Substitutions in a nanobody directed at a bacterial GGDEF domain-containing protein

The nanobody covered a helix and a neighbouring strand of its target, a bacterial GGDEF domain-containing protein. The helix presented a patch of glycine, isoleucine and phenylalanine bordered by polar residues, and the strand paired with the backbone of the binder's CDR3 loop. All structures and binding changes were computed, and none was confirmed by measurement.

Target sequence: MEFSNDGIRDSLTGLMAPSLFYESADRLRSWADRKGESLALIAIDAENCDADQLISVARGMTAELRGGDLLTRIGQQKFALLLLGDRSSAGHVIFRLENTIKPRLSFRSIELDQGESIASALNRLNI

Starting nanobody: ELQLVESGGGLVQAGGSLTVSCAASGDIFKGSQTGWSRQAPGKERELVAEIKDDGEIHYADTVKGRFTISRDNAKNTLYLQMNSLKPEDTAMYYCAAMKTDDDWWKAHWGQGTQVTVSG

Computed backbone of the complex, before any changes:
Amino acid sequence: MEFSNDGIRDSLTGLMAPSLFYESADRLRSWADRKGESLALIAIDAENCDADQLISVARGMTAELRGGDLLTRIGQQKFALLLLGDRSSAGHVIFRLENTIKPRLSFRSIELDQGESIASALNRLNI
Amino acid sequence: ELQLVESGGGLVQAGGSLTVSCAASGDIFKGSQTGWSRQAPGKERELVAEIKDDGEIHYADTVKGRFTISRDNAKNTLYLQMNSLKPEDTAMYYCAAMKTDDDWWKAHWGQGTQVTVSG
Repeated sequence: MEFSNDGIRDSLTGLMAPSLFYESADRLRSWADRKGESLALIAIDAENCDADQLISVARGMTAELRGGDLLTRIGQQKFALLLLGDRSSAGHVIFRLENTIKPRLSFRSIELDQGESIASALNRLNI
Repeated sequence: ELQLVESGGGLVQAGGSLTVSCAASGDIFKGSQTGWSRQAPGKERELVAEIKDDGEIHYADTVKGRFTISRDNAKNTLYLQMNSLKPEDTAMYYCAAMKTDDDWWKAHWGQGTQVTVSG
């Protein structure tokens, strides 16, 4: 299963490509820091999903997200989701995904520290 | 080993009421995302009611005003009171709880209890 994109869109799922995610996430982080808003980063592992299942997972997650949430496929079977909110907000979204997405997924989340770069946050989740 | 066991399902006439329960073998509900999902044959699973870890409650539009979720942390039990039942409420009802441990979220599911609405 190939992980490829054109720098804007992921060729398999149609989600924003990682490079576009990083740019959008950095803008959101800057805005959130200025406003004193919390950000949560969620790592989603779709281990053992085939290409059709990954497409289905991406569509299902998109249907559960709000307009400001940022979702990308960051590896062959891994997704990153950045949203405005704290740990409780991340927990709510994760619970909805667990209850609505057919393939079993694994979830990790962190809350970004004030001024923390997106790269640092991704590194803390080992993605 | 923590287990969730649903009970209280059964056959009920349209317009009737039913309460299903989910008993936990340990202290799982306090501080967890908890809720009820349902799945009818040939349909996608739907989250119908949830209680967030802070106690905030949310209902799906399809059940709002008819269903009431509640949680008794002392008894380790989650409830779903279903009123004004319709044939389209027929489904297997699942209890779920989800809690983070060192950044990892872990889910616990019951085996389900069948609710059948006739009429």

Numbering ran sequentially along each chain, and every substitution was in the binder.

The first candidate combined glycine 35 to lysine in CDR1 with aspartate 53 to glutamine in CDR2. Gly35 had grazed target Phe95, and Asp53 had hydrogen-bonded to target Ser88. The pair was predicted to render the binder far less sticky than the starting design. No reliable pose emerged. Lysine may have crowded the helix, but neither substitution could be blamed individually.

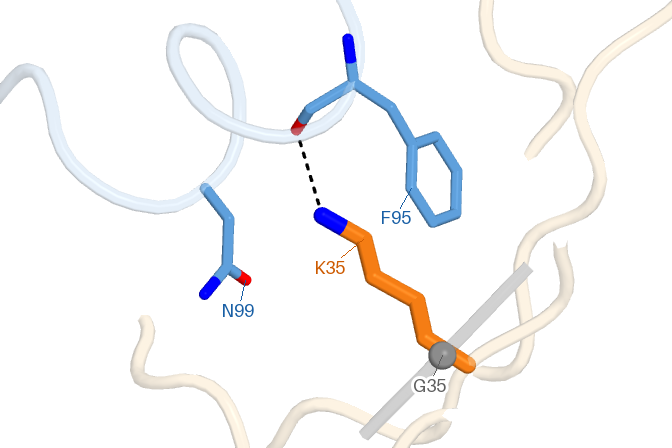
Glycine 35 to lysine near target Phe95 and Asn99, with the old residue gray, the new one orange and the target's residues blue. Only one of the repeated predictions is pictured each time, with dashes for its possible hydrogen bonds; a bond that most other predictions lack is treated as absent in the text.

Next came tryptophan 105 to tyrosine in CDR3. Trp105 had rested against target Gly91, Ile94, Phe107 and Arg108, hydrogen-bonding to Ser109 and, backbone to backbone, to Phe107. With tyrosine in place, predicted binding was far weaker than at the start. The complex could not be modelled confidently, suggesting that this design relied on the larger ring to bridge helix and strand.

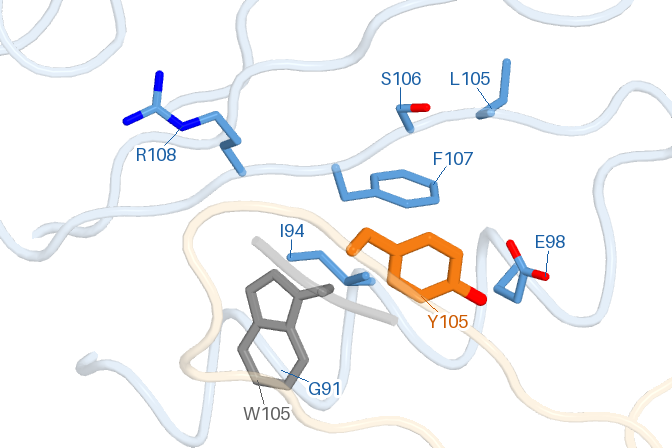
Tryptophan 105 to tyrosine, laid onto the earlier pose, near target Gly91, Ile94, Phe107 and Arg108.

Methionine 98 to leucine altered a CDR3 residue that had touched target Ile94, Phe95, Glu98 and Phe107. Of the starting design and this candidate, the better predicted binder was the candidate, which became the working design. Leu98 contacted target Gly91, Ile94 and Phe95, and its compact, branched shape probably suited that nonpolar patch. Binder Asp103 gained a salt bridge to target Arg108, although two framework hydrogen bonds to the target were lost.

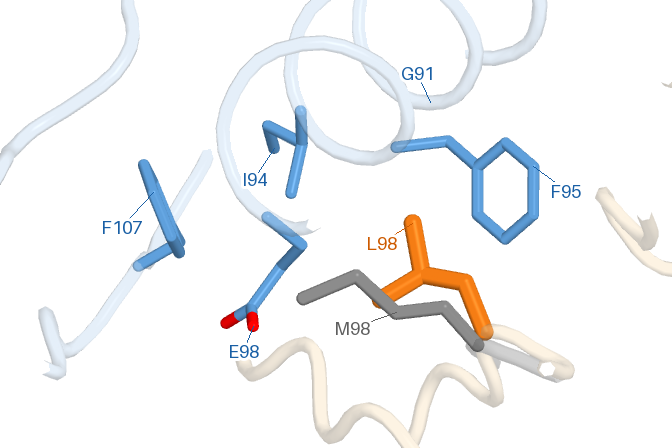
Methionine 98 to leucine beside target Gly91, Ile94 and Phe95.

Lysine 52 to leucine in CDR2 was paired with tryptophan 105 to tyrosine. Lys52 had leaned on target His92, while Trp105 spanned helix and strand, now also reaching target Arg87. Computed binding suffered severely, and the pair was dropped. No dependable pose was found, as with Tyr105 alone, so the effect of Leu52 could not be judged.

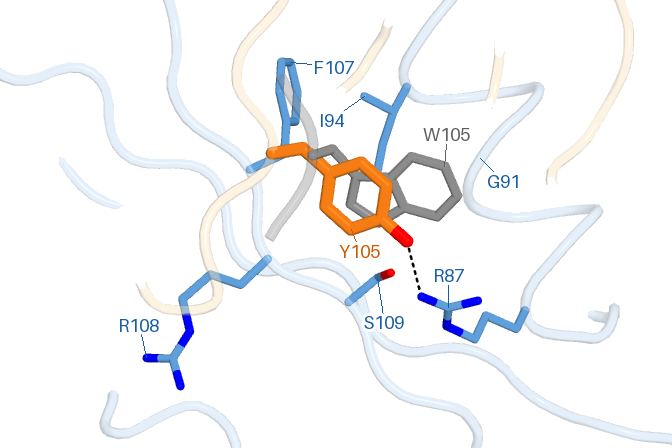
Tryptophan 105 to tyrosine among target Arg87, Ile94, Phe107 and Ser109.

Threonine 34 to tyrosine enlarged a CDR1 residue that had scarcely reached target Phe95. It rendered the modelled binder far less sticky than the working design. Tyr34 made no closer contact, and binder Trp104 gained one with target Phe107, so the contacts did not explain the loss.

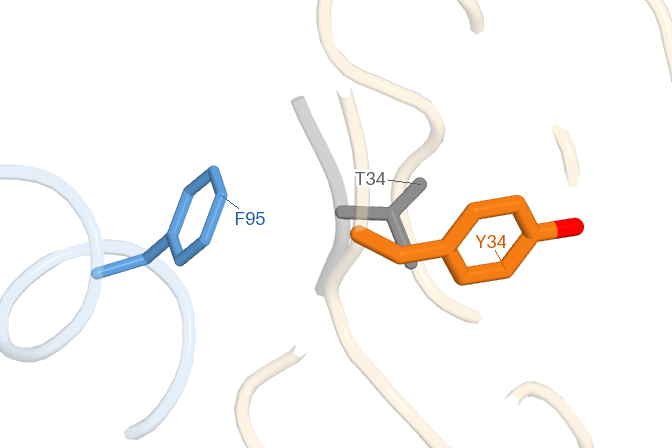
Threonine 34 to tyrosine near target Phe95.

Aspartate 103 to isoleucine replaced the CDR3 residue that had formed a salt bridge with target Arg108 and a backbone hydrogen bond with target Ser109. With isoleucine in place, predicted binding was stronger, and the substitution was kept. Ile103 retained the backbone bond and lay against target Arg108 and Leu125. Covering nonpolar surface apparently outweighed the loss of the salt bridge and of helix contacts from binder Gln33 and Glu50.

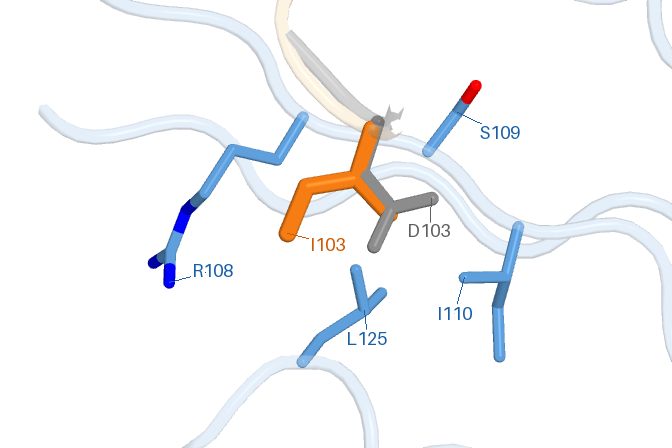
Aspartate 103 to isoleucine beside target Arg108, Ser109 and Leu125.

Aspartate 54 to serine changed a CDR2 residue with no persistent target contact. Of the two designs, the working design was expected to bind better. Ser54 likewise made no lasting contact, and binder Gln33 and Glu50 gained some, leaving the decline unexplained.

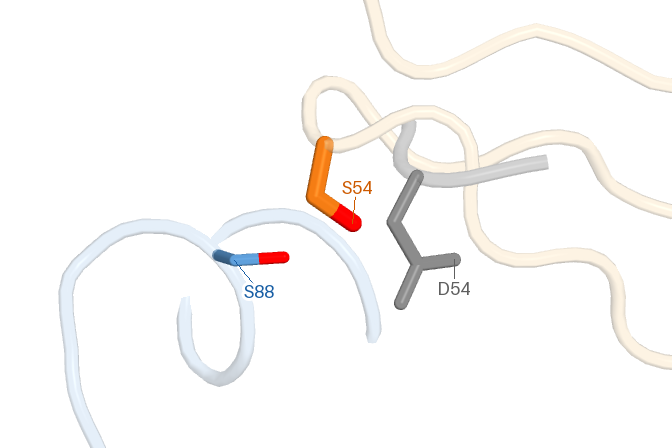
Aspartate 54 to serine near target Ser88.

Another candidate joined aspartate 53 to tyrosine with leucine 98 to tyrosine. Asp53 had hydrogen-bonded to target Ser88 and His92, and Leu98 had covered the helix's nonpolar patch. Predicted binding suffered greatly relative to the working design, and the binder could not be placed reliably. Lost hydrogen bonds, excess bulk or both may have been responsible.

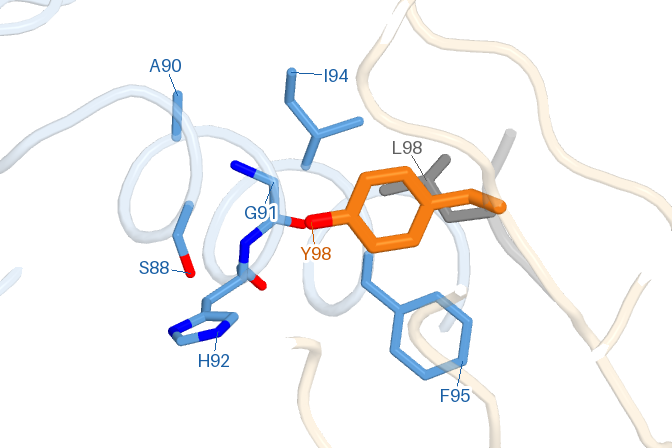
Leucine 98 to tyrosine, laid onto the earlier pose, near target Gly91, Ile94 and Phe95.

Aspartate 53 to asparagine removed the charge facing target Ser88 and His92 while preserving side-chain size. This was predicted to leave the binder less sticky than the working design. Asn53 held neither hydrogen bond, although binder Glu50 regained contact with target His92 and Phe95. The charged carboxylate was probably the better acceptor here.

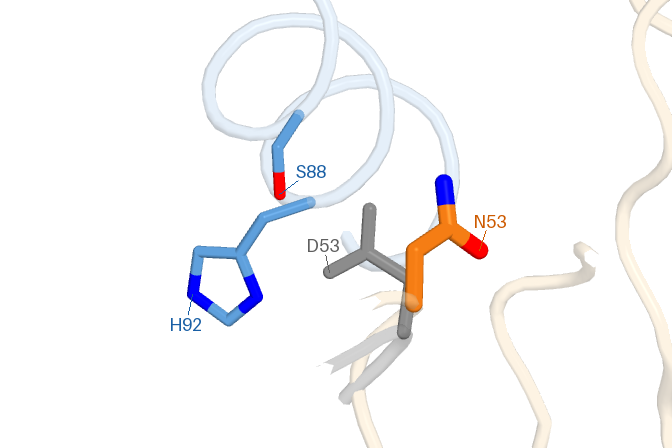
Aspartate 53 to asparagine near target Ser88 and His92.

Glutamine 33 to leucine altered a CDR1 residue that had touched target His92 and Phe95 and hydrogen-bonded to the histidine. With leucine in place, computed binding was weaker than for the working design. Leu33 contacted both residues and target Gly91, but lost the hydrogen bond, which the added packing apparently could not replace.

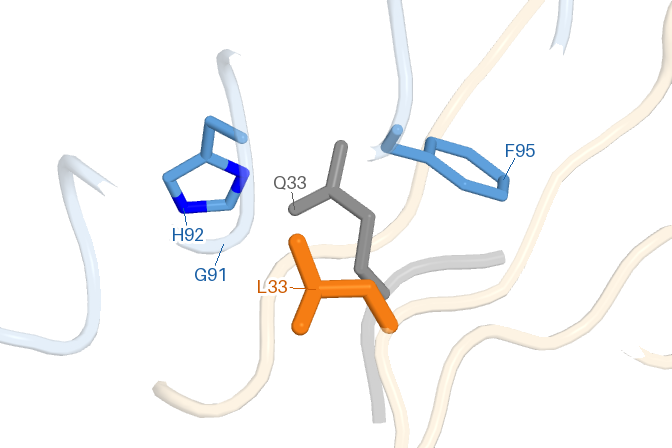
Glutamine 33 to leucine beside target Gly91, His92 and Phe95.

Lysine 52 to leucine was then combined with histidine 58 to asparagine, both in CDR2. Lys52 had contacted target His92, whereas His58 had no consistent target partner. Between this candidate and the working design, the prediction favored the candidate, and both substitutions were carried forward. Leu52 still lay against target His92, whose backbone now hydrogen-bonded to binder Gln33, and Asn58 made no regular contact. An uncharged neighbour may have suited the histidine, but neither substitution was tested alone.

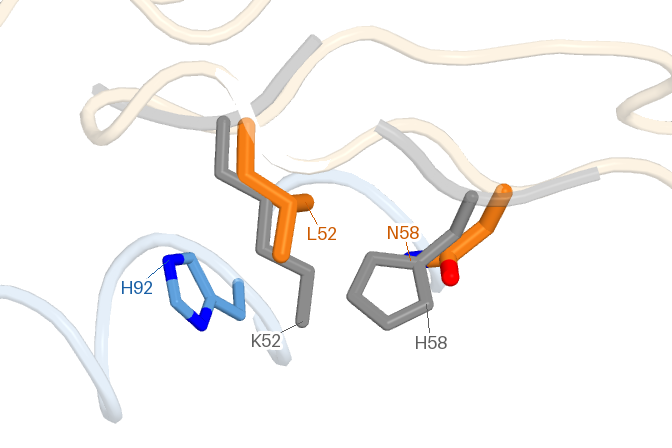
Lysine 52 to leucine and histidine 58 to asparagine, with target His92.

Tryptophan 105 to serine removed the ring lying among target Arg87, Gly91, Ile94, Phe107 and Arg108. Predicted binding suffered heavily, and the working design stood. The pose shifted, and Ser105 kept only the backbone bond to target Phe107, presumably being too small to fill the space between helix and strand.

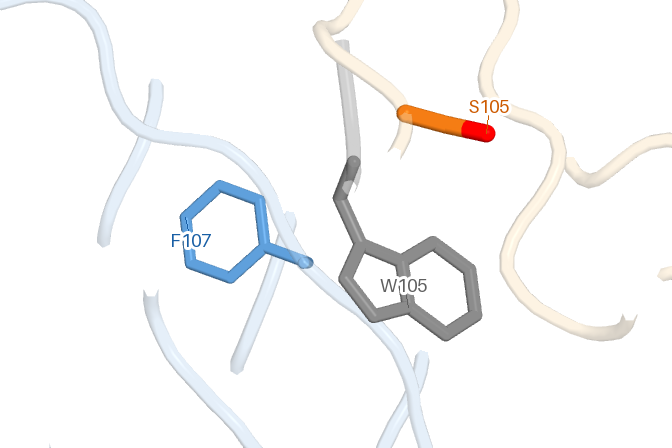
Tryptophan 105 to serine beside target Phe107, with the old binder laid onto the new pose.

Alanine 107 to arginine lengthened a CDR3 residue that had touched target Glu98. It was predicted to make the binder far less sticky than the working design. Arg107 formed a salt bridge with that glutamate, but binder Gln33 lost its hold on target His92, and binder Thr100 its hydrogen bond to target Arg87. Accommodating the long, charged side chain may have disturbed the wider interface.

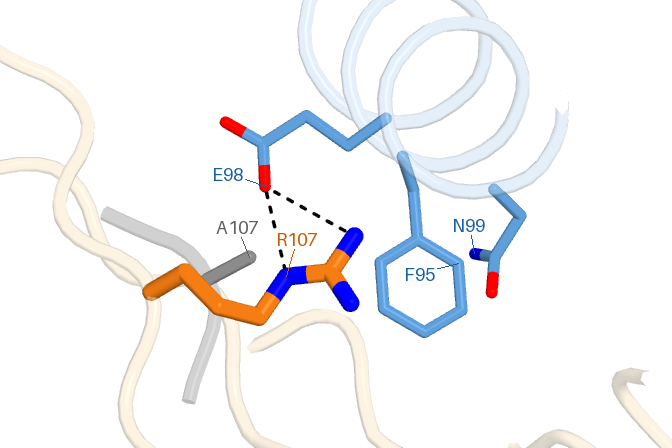
Alanine 107 to arginine near target Phe95, Glu98 and Asn99.

Tryptophan 105 to tyrosine was next paired with alanine 107 to leucine, changing both the bridging ring and the neighbour of target Glu98. With both in place, predicted binding was about the same as for the working design, which was retained. Tyr105 lay along the target helix and hydrogen-bonded to its backbone at Arg87. Binder Leu107 touched target Phe95 and Glu98, while binder Leu98 lost contact with target Ile94 and Phe95. Either Leu107 or the substitutions already adopted may have made tyrosine tolerable.

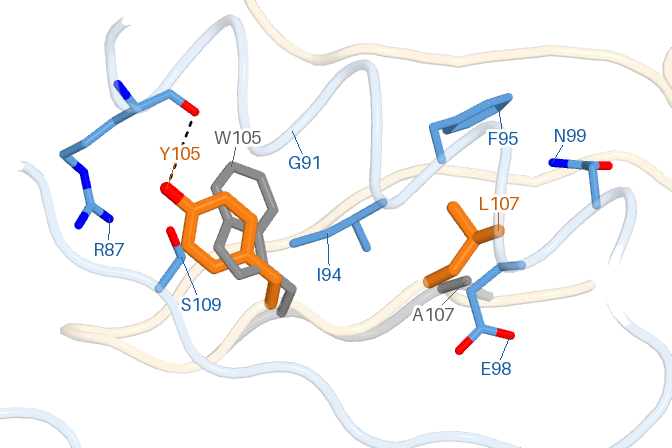
Tryptophan 105 to tyrosine and alanine 107 to leucine among target Arg87, Ile94, Phe95 and Glu98.

Threonine 100 to tryptophan replaced a CDR3 residue that had touched and hydrogen-bonded to target Arg87. Neither this candidate nor the working design was predicted to bind better, so threonine stayed. Trp100 rested against target Arg87 and Ser109, apparently trading the hydrogen bond for packing of similar value.

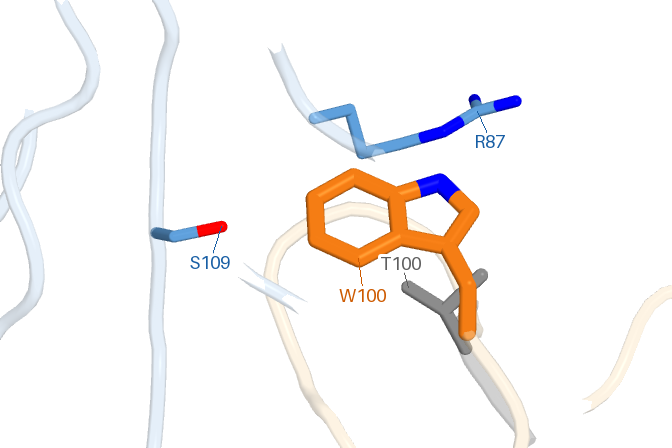
Threonine 100 to tryptophan beside target Arg87 and Ser109.

The best design overall carried methionine 98 to leucine, aspartate 103 to isoleucine, lysine 52 to leucine and histidine 58 to asparagine. It was predicted to bind far better than the start, with a confidently modelled interface.

Final nanobody: ELQLVESGGGLVQAGGSLTVSCAASGDIFKGSQTGWSRQAPGKERELVAEILDDGEINYADTVKGRFTISRDNAKNTLYLQMNSLKPEDTAMYYCAALKTDDIWWKAHWGQGTQVTVSG

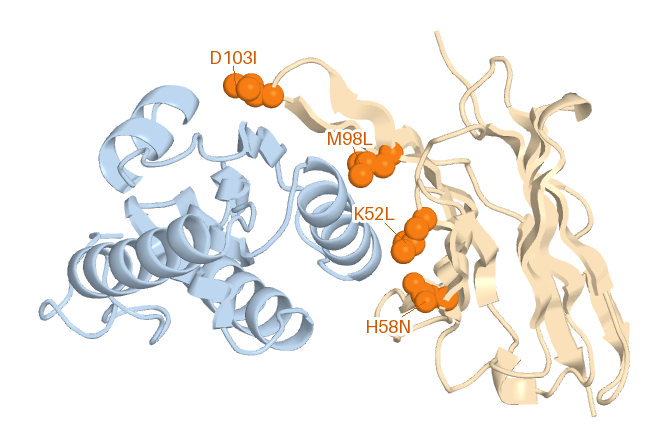
The final complex, with the target pale blue, the binder pale orange and the substituted side chains as orange spheres.

The predictions favored a binder whose CDR3 paired with the target strand and supplied fitted nonpolar side chains: Leu98 on the helix patch, Ile103 against target Arg108, and a large aromatic at position 105 between helix and strand. Tryptophan was the dependable choice there, with tyrosine tolerated in only one combination. Around target Ser88 and His92, they favored hydrogen bonds from binder Asp53 and Gln33, along with Leu52 and Asn58 as a pair. They disfavored a small residue at binder position 105, arginine at 107, tyrosine at 34, leucine at 33, and neutral replacements for Asp53 or Asp54. An added salt bridge was no guarantee of stronger predicted binding.